Nanobody variants against a type I restriction enzyme R protein domain

A cysteine in a helix, beside a strand of hydrophobic and acidic residues, marked the site examined here. The target was a type I restriction enzyme R protein N-terminal domain-containing protein from Bacillota. All structures and binding outcomes came from computation, not measurement.

Target sequence: MSVLRNFEYYKEEIELALIQNAGVEIELYSIVASMIRESQNTSPLSIRDVSARRKSDISMKFYGQAGFPDFVVLAREKDSNAKLYGCIEVKMPTVSLDGNDEQLNGHIQSFKKVLYTNGIRWIFFENDIKNVLFDIELGDINKSQILWKSQKYWDDLLRCMDQIKWDL

Starting nanobody: EVQLLESGGGEVQPGGSLRLSCAASGFFFPAFPMSWYRQAPGKQREWVSHIRYDGSTKYAESVKGRFTISRDNAKNTLYLQMSSLRAEDTAVYYCARLRPRLGPRGAVWGQGTLVTVKP

Folding the sequences together gives this model.
């Protein structure tokens, strides 16, 4: 089993990122990408970091109504026009994922399938901001401390991640 | 689209039993805690019970020992087995899908099913 499919290791990595480097979003990118790449449904997928892209003839296919997301999910094909399945948006652990978010709505309208996370909460949207396929909260952050929930929430997240149908 | 459809309501005598069902569609049902709420005429909607993916449950004090919540994740269906029914249990019963931190404000609701406990 992968190291990142271990809740104790995952908790420690999030806490280290938060304490040692203020939990900036880029610290989470490797963790989030690994979670997706290690899921059971990832073999037909290519996951590309587009967070630092600028508008160009090549990059415009990843530019949605709310700009570039952090990652895009593509068919695993050696083709510059590989089908785009969805996107992933990452926030700092201290950023609440509650409420209405125009950026999130824009990504959902443009990319249809959006995985949205701050490392502590993971939400998957399909087609509409009201169409939430899963919403798993692993803990509660208060100031600089995280009160993690039990192992069963982690097991639920892994099950949900393994069942995302990106390519449908 | 997310949909919840309650059924199984009706009239029953005091001390009787009913089983409510809620058919869910349009979301990954196993990943969500599910709840029952009820609203008696002229009253605010009140929480009755909830159940998590793993089958763990909680109940309002007024229904403990009389009501049993359960779920069938393979059939995307939530249940409420009600027994020892009393006049004060008369209400419209609602199935609810909740999200973390949002409570009833962020819930998806069914249309409700009427339970009447008659003399």
């Amino acid at each position: 089993m992968s190291v990142l499919r271990n809740f104790e290791y995952y908790k420690e990595e999030i806490e280290l990122a938060l304490i040692q480097n203020a939990g900036v979003e880029i610290e989470l990118y490797s963790i989030v990408a690994s979670m997706i790449r290690e899921s059971q449904n990832t073999s037909p997928l290519s996951i590309r970091d587009v967070s630092a892209r600028r508008k160009s003839d090549i990059s415009m296919k990843f530019y949605g109504q709310a700009g570039f997301p952090d990652f895009v999910v593509l068919a695993r094909e050696k083709d510059s026009n590989a089908k785009l399945y969805g996107c992933i948006e990452v926030k700092m652990p201290t950023v609440s994922l509650d409420g209405n978010d125009e950026q999130l709505n824009g990504h959902i309208q443009s990319f249809k399938k959006v995985l949205y996370t701050n490392g502590i909460r993971w939400i998957f949207f399909e087609n509409d901001i009201k169409n939430v396929l899963f919403d798993i909260e692993l803990g509660d952050i208060n100031k600089s401390q995280i009160l993690w929930k039990s192992q069963k929430y982690w097991d639920d997240l892994l099950r949900c991640m393994d069942q995302i149908k990106w390519d449908l | 689209e997310v949909q919840l459809l309650e059924s199984g309501g009706g009239e029953v005598q005091p001390g009787g039993s009913l089983r409510l069902s809620c058919a869910a569609s349009g979301f990954f049902f196993p990943a969500f805690p599910m709840s029952w709420y009820r609203q008696a005429p002229g009253k605010q909607r009140e929480w009755v019970s909830h159940i998590r993916y793993d089958g763990s449950t909680k109940y309002a004090e007024s229904v403990k020992g009389r009501f049993t919540i359960s779920r069938d994740n393979a059939k995307n269906t939530l249940y409420l087995q009600m027994s020892s029914l009393r006049a004060e249990d008369t209400a419209v019963y609602y199935c609810a899908r909740l999200r973390p931190r949002l409570g009833p404000r962020g819930a998806v609701w069914g249309q409700g099913t009427l339970v009447t406990v008659k003399p």

Residues were numbered sequentially along each chain, not by an antibody scheme. Each round applied one or more swaps to the reference, meaning the best design so far, and was judged against it.

In round 1, swapping Arg101 to Ile in the nanobody's CDR3 made the modelled interaction weaker. The arginine had rested against target Asp98 and formed salt bridges with Glu137 and Asp140. The variant could not be placed reliably, probably because isoleucine offered this acidic patch no opposing charge.

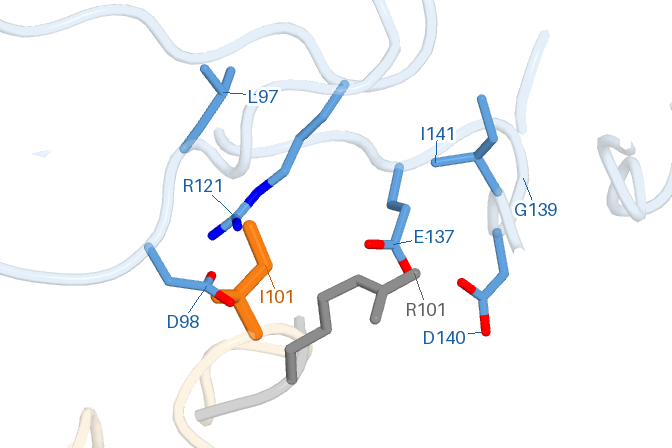
Arg101 (gray) to Ile (orange), overlaid on the earlier pose, with target Asp98, Glu137 and Asp140 (blue). The close-ups each come from a single predicted structure, whose polar contacts are dashed; the discussion ignores those that don't recur across predictions.

Round 2, Tyr53 to Ile in CDR2, left the modelled interaction about the same. Tyrosine had only grazed target Asp156, whereas isoleucine lay against Tyr153 and Asp156 on the helix and hydrogen-bonded through its backbone to Lys152. The added contacts brought no evident benefit, and the swap was not kept.

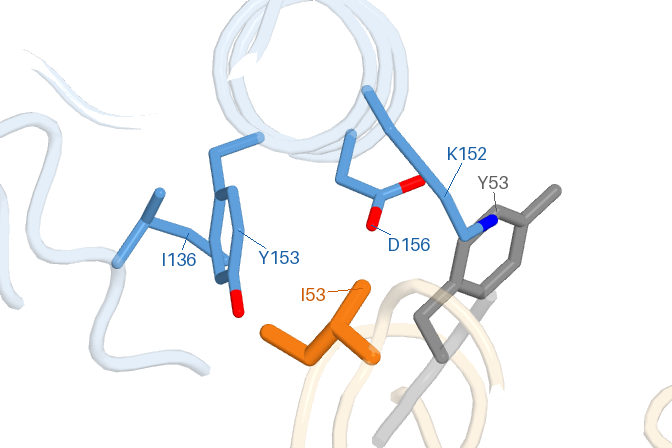
Tyr53 to Ile near target Lys152, Tyr153 and Asp156, with the old binder overlaid on the new pose.

Round 3 combined Ser56 to Pro in CDR2 with Arg97 to Lys in CDR3, and was computed to be unfavorable. Ser56 had made no lasting contact, while Arg97 had hydrogen-bonded to the backbone of target Val132. No dependable pose emerged. Either a loop constrained by proline or the shorter reach of lysine could have been responsible.

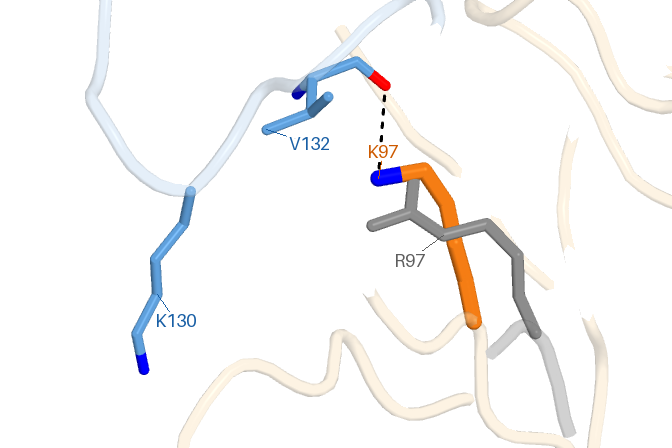
Arg97 to Lys beside target Lys130 and Val132.

Arg101 to Glu, in round 4, weakened the modelled interaction. The variant's placement was uncertain, but a carboxylate would presumably be repelled by target Glu137 and Asp140, the arginine's former partners. Together with round 1, this suggested a need for positive charge here.

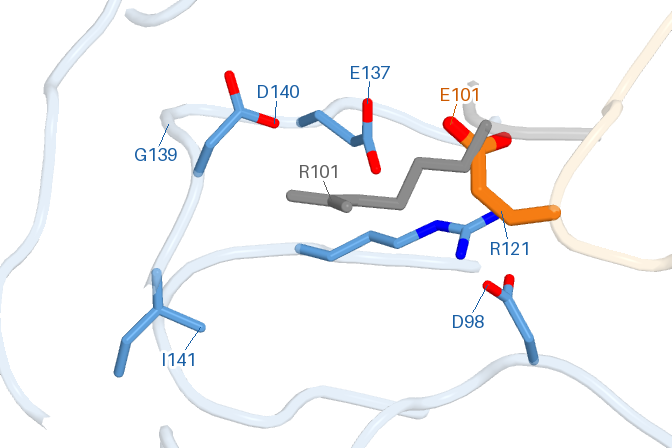
Arg101 to Glu among target Asp98, Glu137 and Asp140.

Round 5 changed Arg99 to Val in CDR3, a swap computed to be unfavorable. Although close to the like-charged target Arg121, the arginine had leaned on Val132 and formed a salt bridge with Asp135. Short, neutral valine could not supply that bridge, which may explain why no clear binding mode was found.

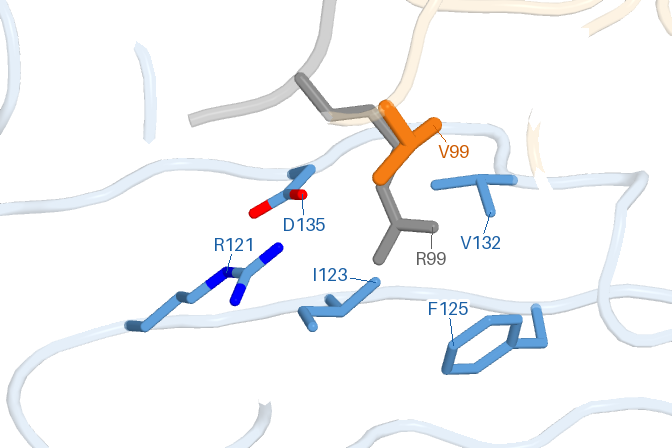
Arg99 to Val near target Arg121, Val132 and Asp135.

With Phe28 to Leu in CDR1, round 6 gave a weaker modelled interaction. Phe28 had shared a main-chain hydrogen bond with target Leu133 and nestled against Cys160 and Gln163 on the helix. Leucine may have filled this space less well, though its pose was too uncertain to tell.

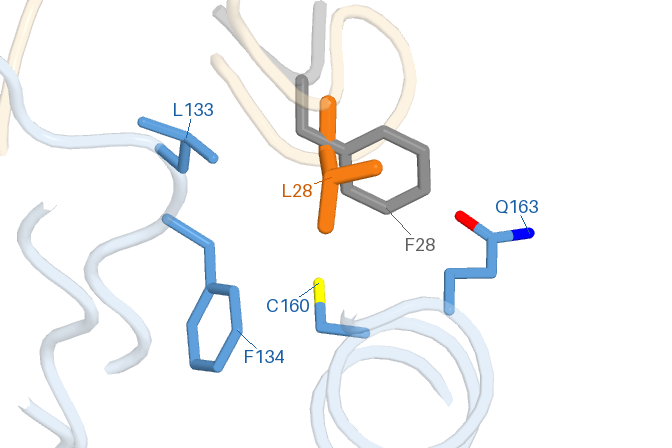
Phe28 to Leu with target Leu133, Phe134, Cys160 and Gln163.

Round 7 paired Pro30 to Tyr in CDR1 with Arg52 to Glu in CDR2, and the modelled interaction became much stronger. Proline had lacked any stable contact, but tyrosine lay against target Arg159, Cys160 and Gln163 and hydrogen-bonded to Gln163. Nanobody Phe28 also gained packing against target Leu133 and Phe134. Position 52 only brushed target Tyr153, before and after. The contacts pointed to the tyrosine, although this round could not separate the swaps. Both were carried into the new reference.

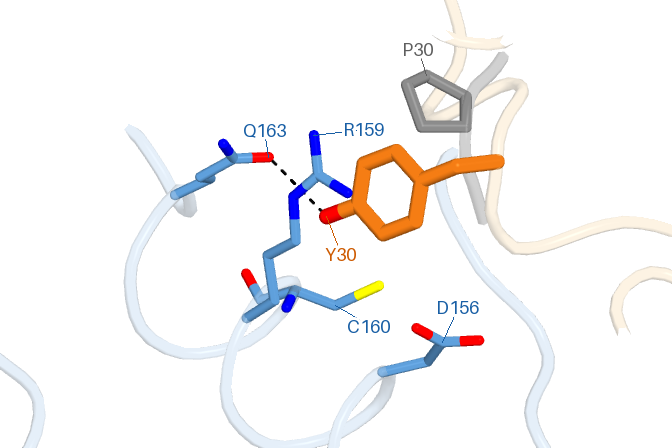
Pro30 to Tyr alongside target Arg159, Cys160 and Gln163.

In round 8, Phe28 to Ile was computed to be unfavorable. Isoleucine kept the main-chain bond and still touched target Leu133 and Cys160, but lost Phe134 and Gln163. A new contact between nanobody Tyr30 and target Asp156 did not compensate. An aromatic ring seemed to span strand and helix better than a branched aliphatic chain.

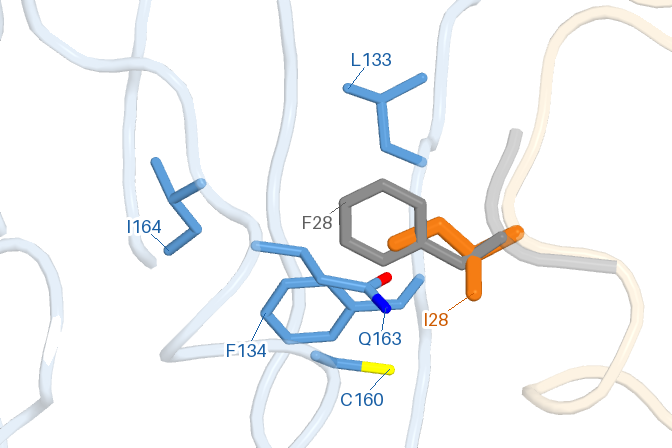
Phe28 to Ile among target Leu133, Phe134, Cys160 and Gln163.

Tyr53 to Ser made the modelled interaction stronger in round 9. In the reference, the tyrosine had rested on target Tyr153; serine gave up that contact and made a hydrogen bond from its backbone to target Lys152. Isoleucine had formed the same bond without benefit in the earlier background, so the bond alone did not explain the gain. This variant became the reference.

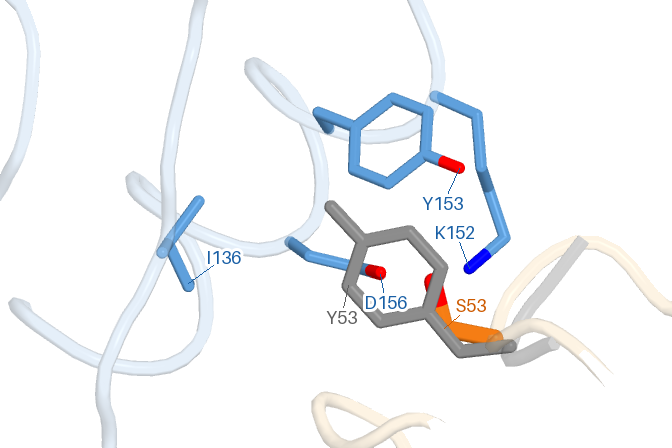
Tyr53 to Ser beside target Lys152, Tyr153 and Asp156.

Round 10 introduced Phe27 to Val and Tyr30 to Asn, both in CDR1, and the modelled interaction became much weaker. Valine preserved the contact with target Leu133. Asparagine merely skimmed target Asp156 and Arg159, losing the tyrosine's packing and its hydrogen bonds to Gln163 and the Cys160 backbone. Nanobody Val2 gained a backbone hydrogen bond to target Asn131. Position 30 looked the likelier cause, but a cost at position 27 could not be excluded.

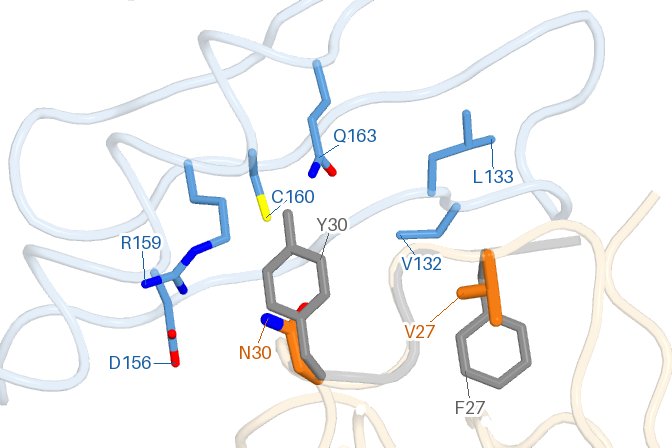
Phe27 to Val and Tyr30 to Asn with target Leu133, Asp156, Arg159, Cys160 and Gln163.

After Phe32 to His in CDR1, in round 11, the modelled interaction was essentially unchanged. Phenylalanine had covered the target from Val132 to Asp135. Histidine kept only Phe134 and Asp135 but added a hydrogen bond to the Asp135 backbone, while nanobody Ala31 reached target Asp156. Gains and losses apparently balanced, and the reference retained Phe32.

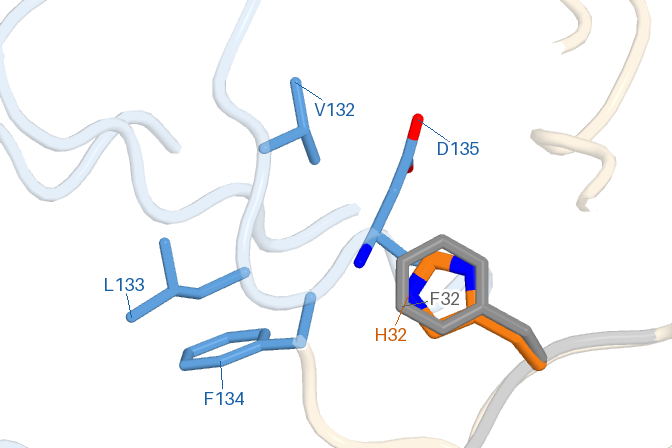
Phe32 to His along target Val132, Leu133, Phe134 and Asp135.

Round 12, Tyr30 to Ile, was computed to be highly unfavorable. Isoleucine made only glancing contacts with target Lys152, Asp156, Arg159 and Cys160, and the tyrosine's hydrogen bonds disappeared. This single swap isolated the importance of Tyr30, which probably suited the helix by combining a long, flat surface with a polar tip.

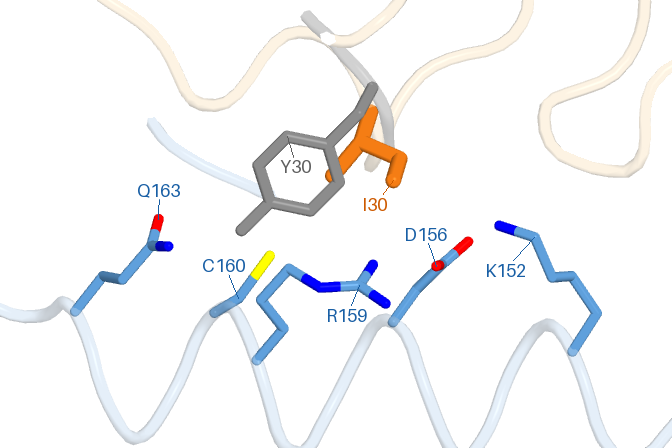
Tyr30 to Ile near target Asp156, Arg159, Cys160 and Gln163.

Swapping Arg97 to Ile in round 13 weakened the modelled interaction. Isoleucine, whose side chain cannot donate a hydrogen bond, lost the link to the target Val132 backbone and found no lasting replacement. That loss apparently outweighed a new backbone bond from nanobody Val2 to target Asn131.

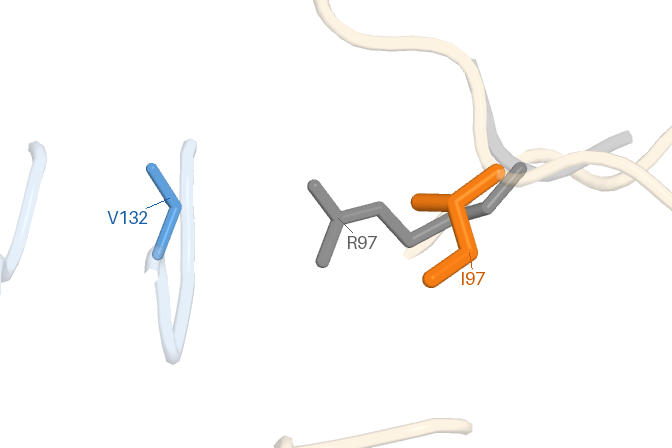
Arg97 to Ile beside target Val132.

In round 14, Phe28 to Asp was computed to be unfavorable. The main-chain bond to target Leu133 survived, but packing shrank to Cys160 alone. A small, charged side chain was probably a poor match for the hydrophobic surface of Leu133 and Phe134.

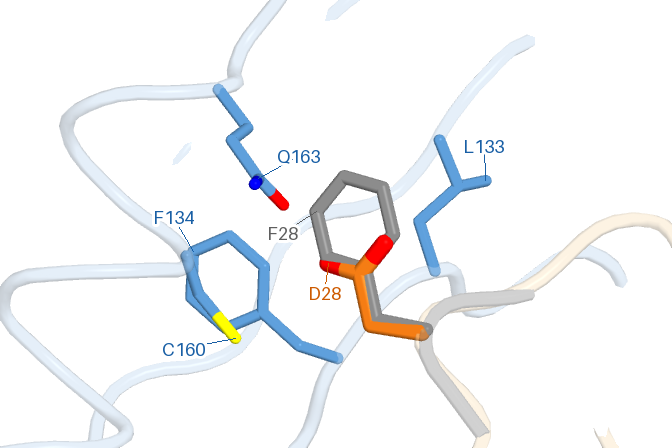
Phe28 to Asp with target Leu133, Phe134, Cys160 and Gln163.

Arg99 to Gln left the modelled interaction much weaker in round 15. Glutamine still touched target Val132 but replaced the Asp135 salt bridge with a hydrogen bond. Nanobody Pro100 also lost its backbone bond to target Arg121, and nanobody Leu102 parted from target Asp98. The charge pair thus seemed to help position the surrounding loop.

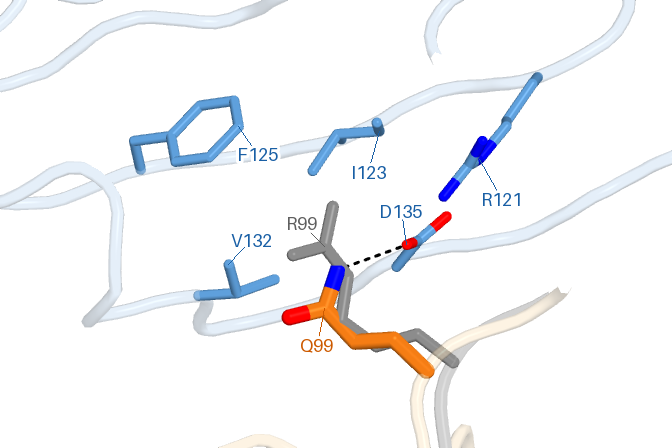
Arg99 to Gln near target Arg121, Val132 and Asp135.

Round 16 changed Ala31 to Asp in CDR1, which was computed to be strongly unfavorable. Aspartate kept the alanine's contact with target Ile136 and added a hydrogen bond to the Asp135 backbone, but placed its charge near Asp156. Nanobody Arg101 also came close to target Arg121. Repulsion between like charges probably outweighed the added bond.

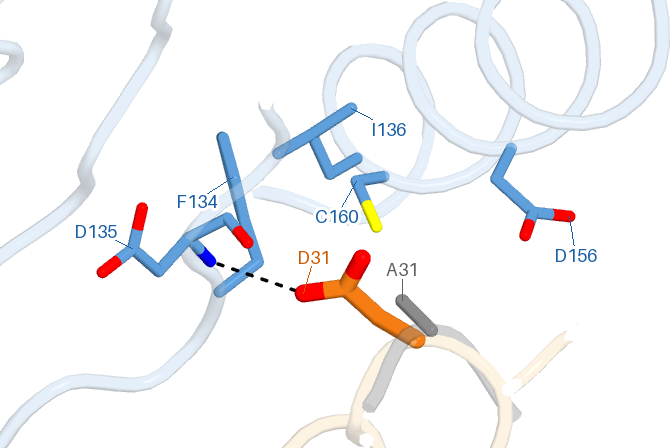
Ala31 to Asp among target Asp135, Ile136 and Asp156.

The best design overall was the reference from round 9, carrying Pro30 to Tyr, Arg52 to Glu and Tyr53 to Ser. Its modelled interaction was much stronger than that of the starting nanobody, and its interface was predicted with confidence.

Final nanobody: EVQLLESGGGEVQPGGSLRLSCAASGFFFYAFPMSWYRQAPGKQREWVSHIESDGSTKYAESVKGRFTISRDNAKNTLYLQMSSLRAEDTAVYYCARLRPRLGPRGAVWGQGTLVTVKP

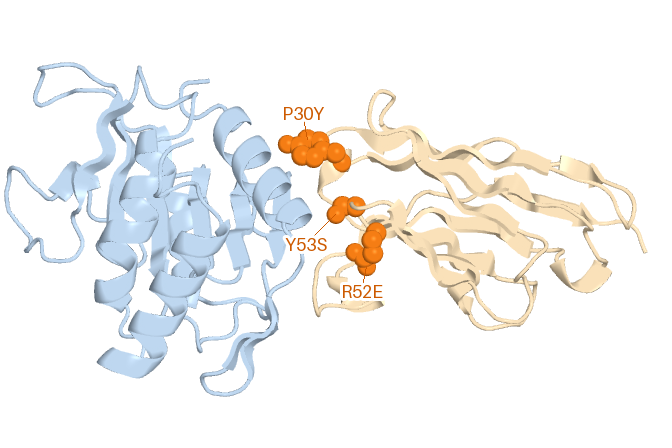
The final complex, with the target pale blue, the nanobody pale orange and the side chains that differ from the start as orange spheres.

Taken together, the predictions favored an aromatic CDR1 and a positively charged CDR3. In CDR1, they preferred Phe28 between the target's strand and helix, Tyr30 against the helix, small, neutral Ala31, and either Phe or His at 32. In CDR3, they favored Arg97 for the target Val132 backbone, Arg99 for target Asp135, and Arg101 for target Glu137 and Asp140. In CDR2, serine was preferred to tyrosine at 53, while Glu52 was never tested alone. The predictions argued against non-aromatic side chains at 28 or 30, removing any of these arginines, and placing an acidic residue at 31 or 101, next to the target's own carboxylates.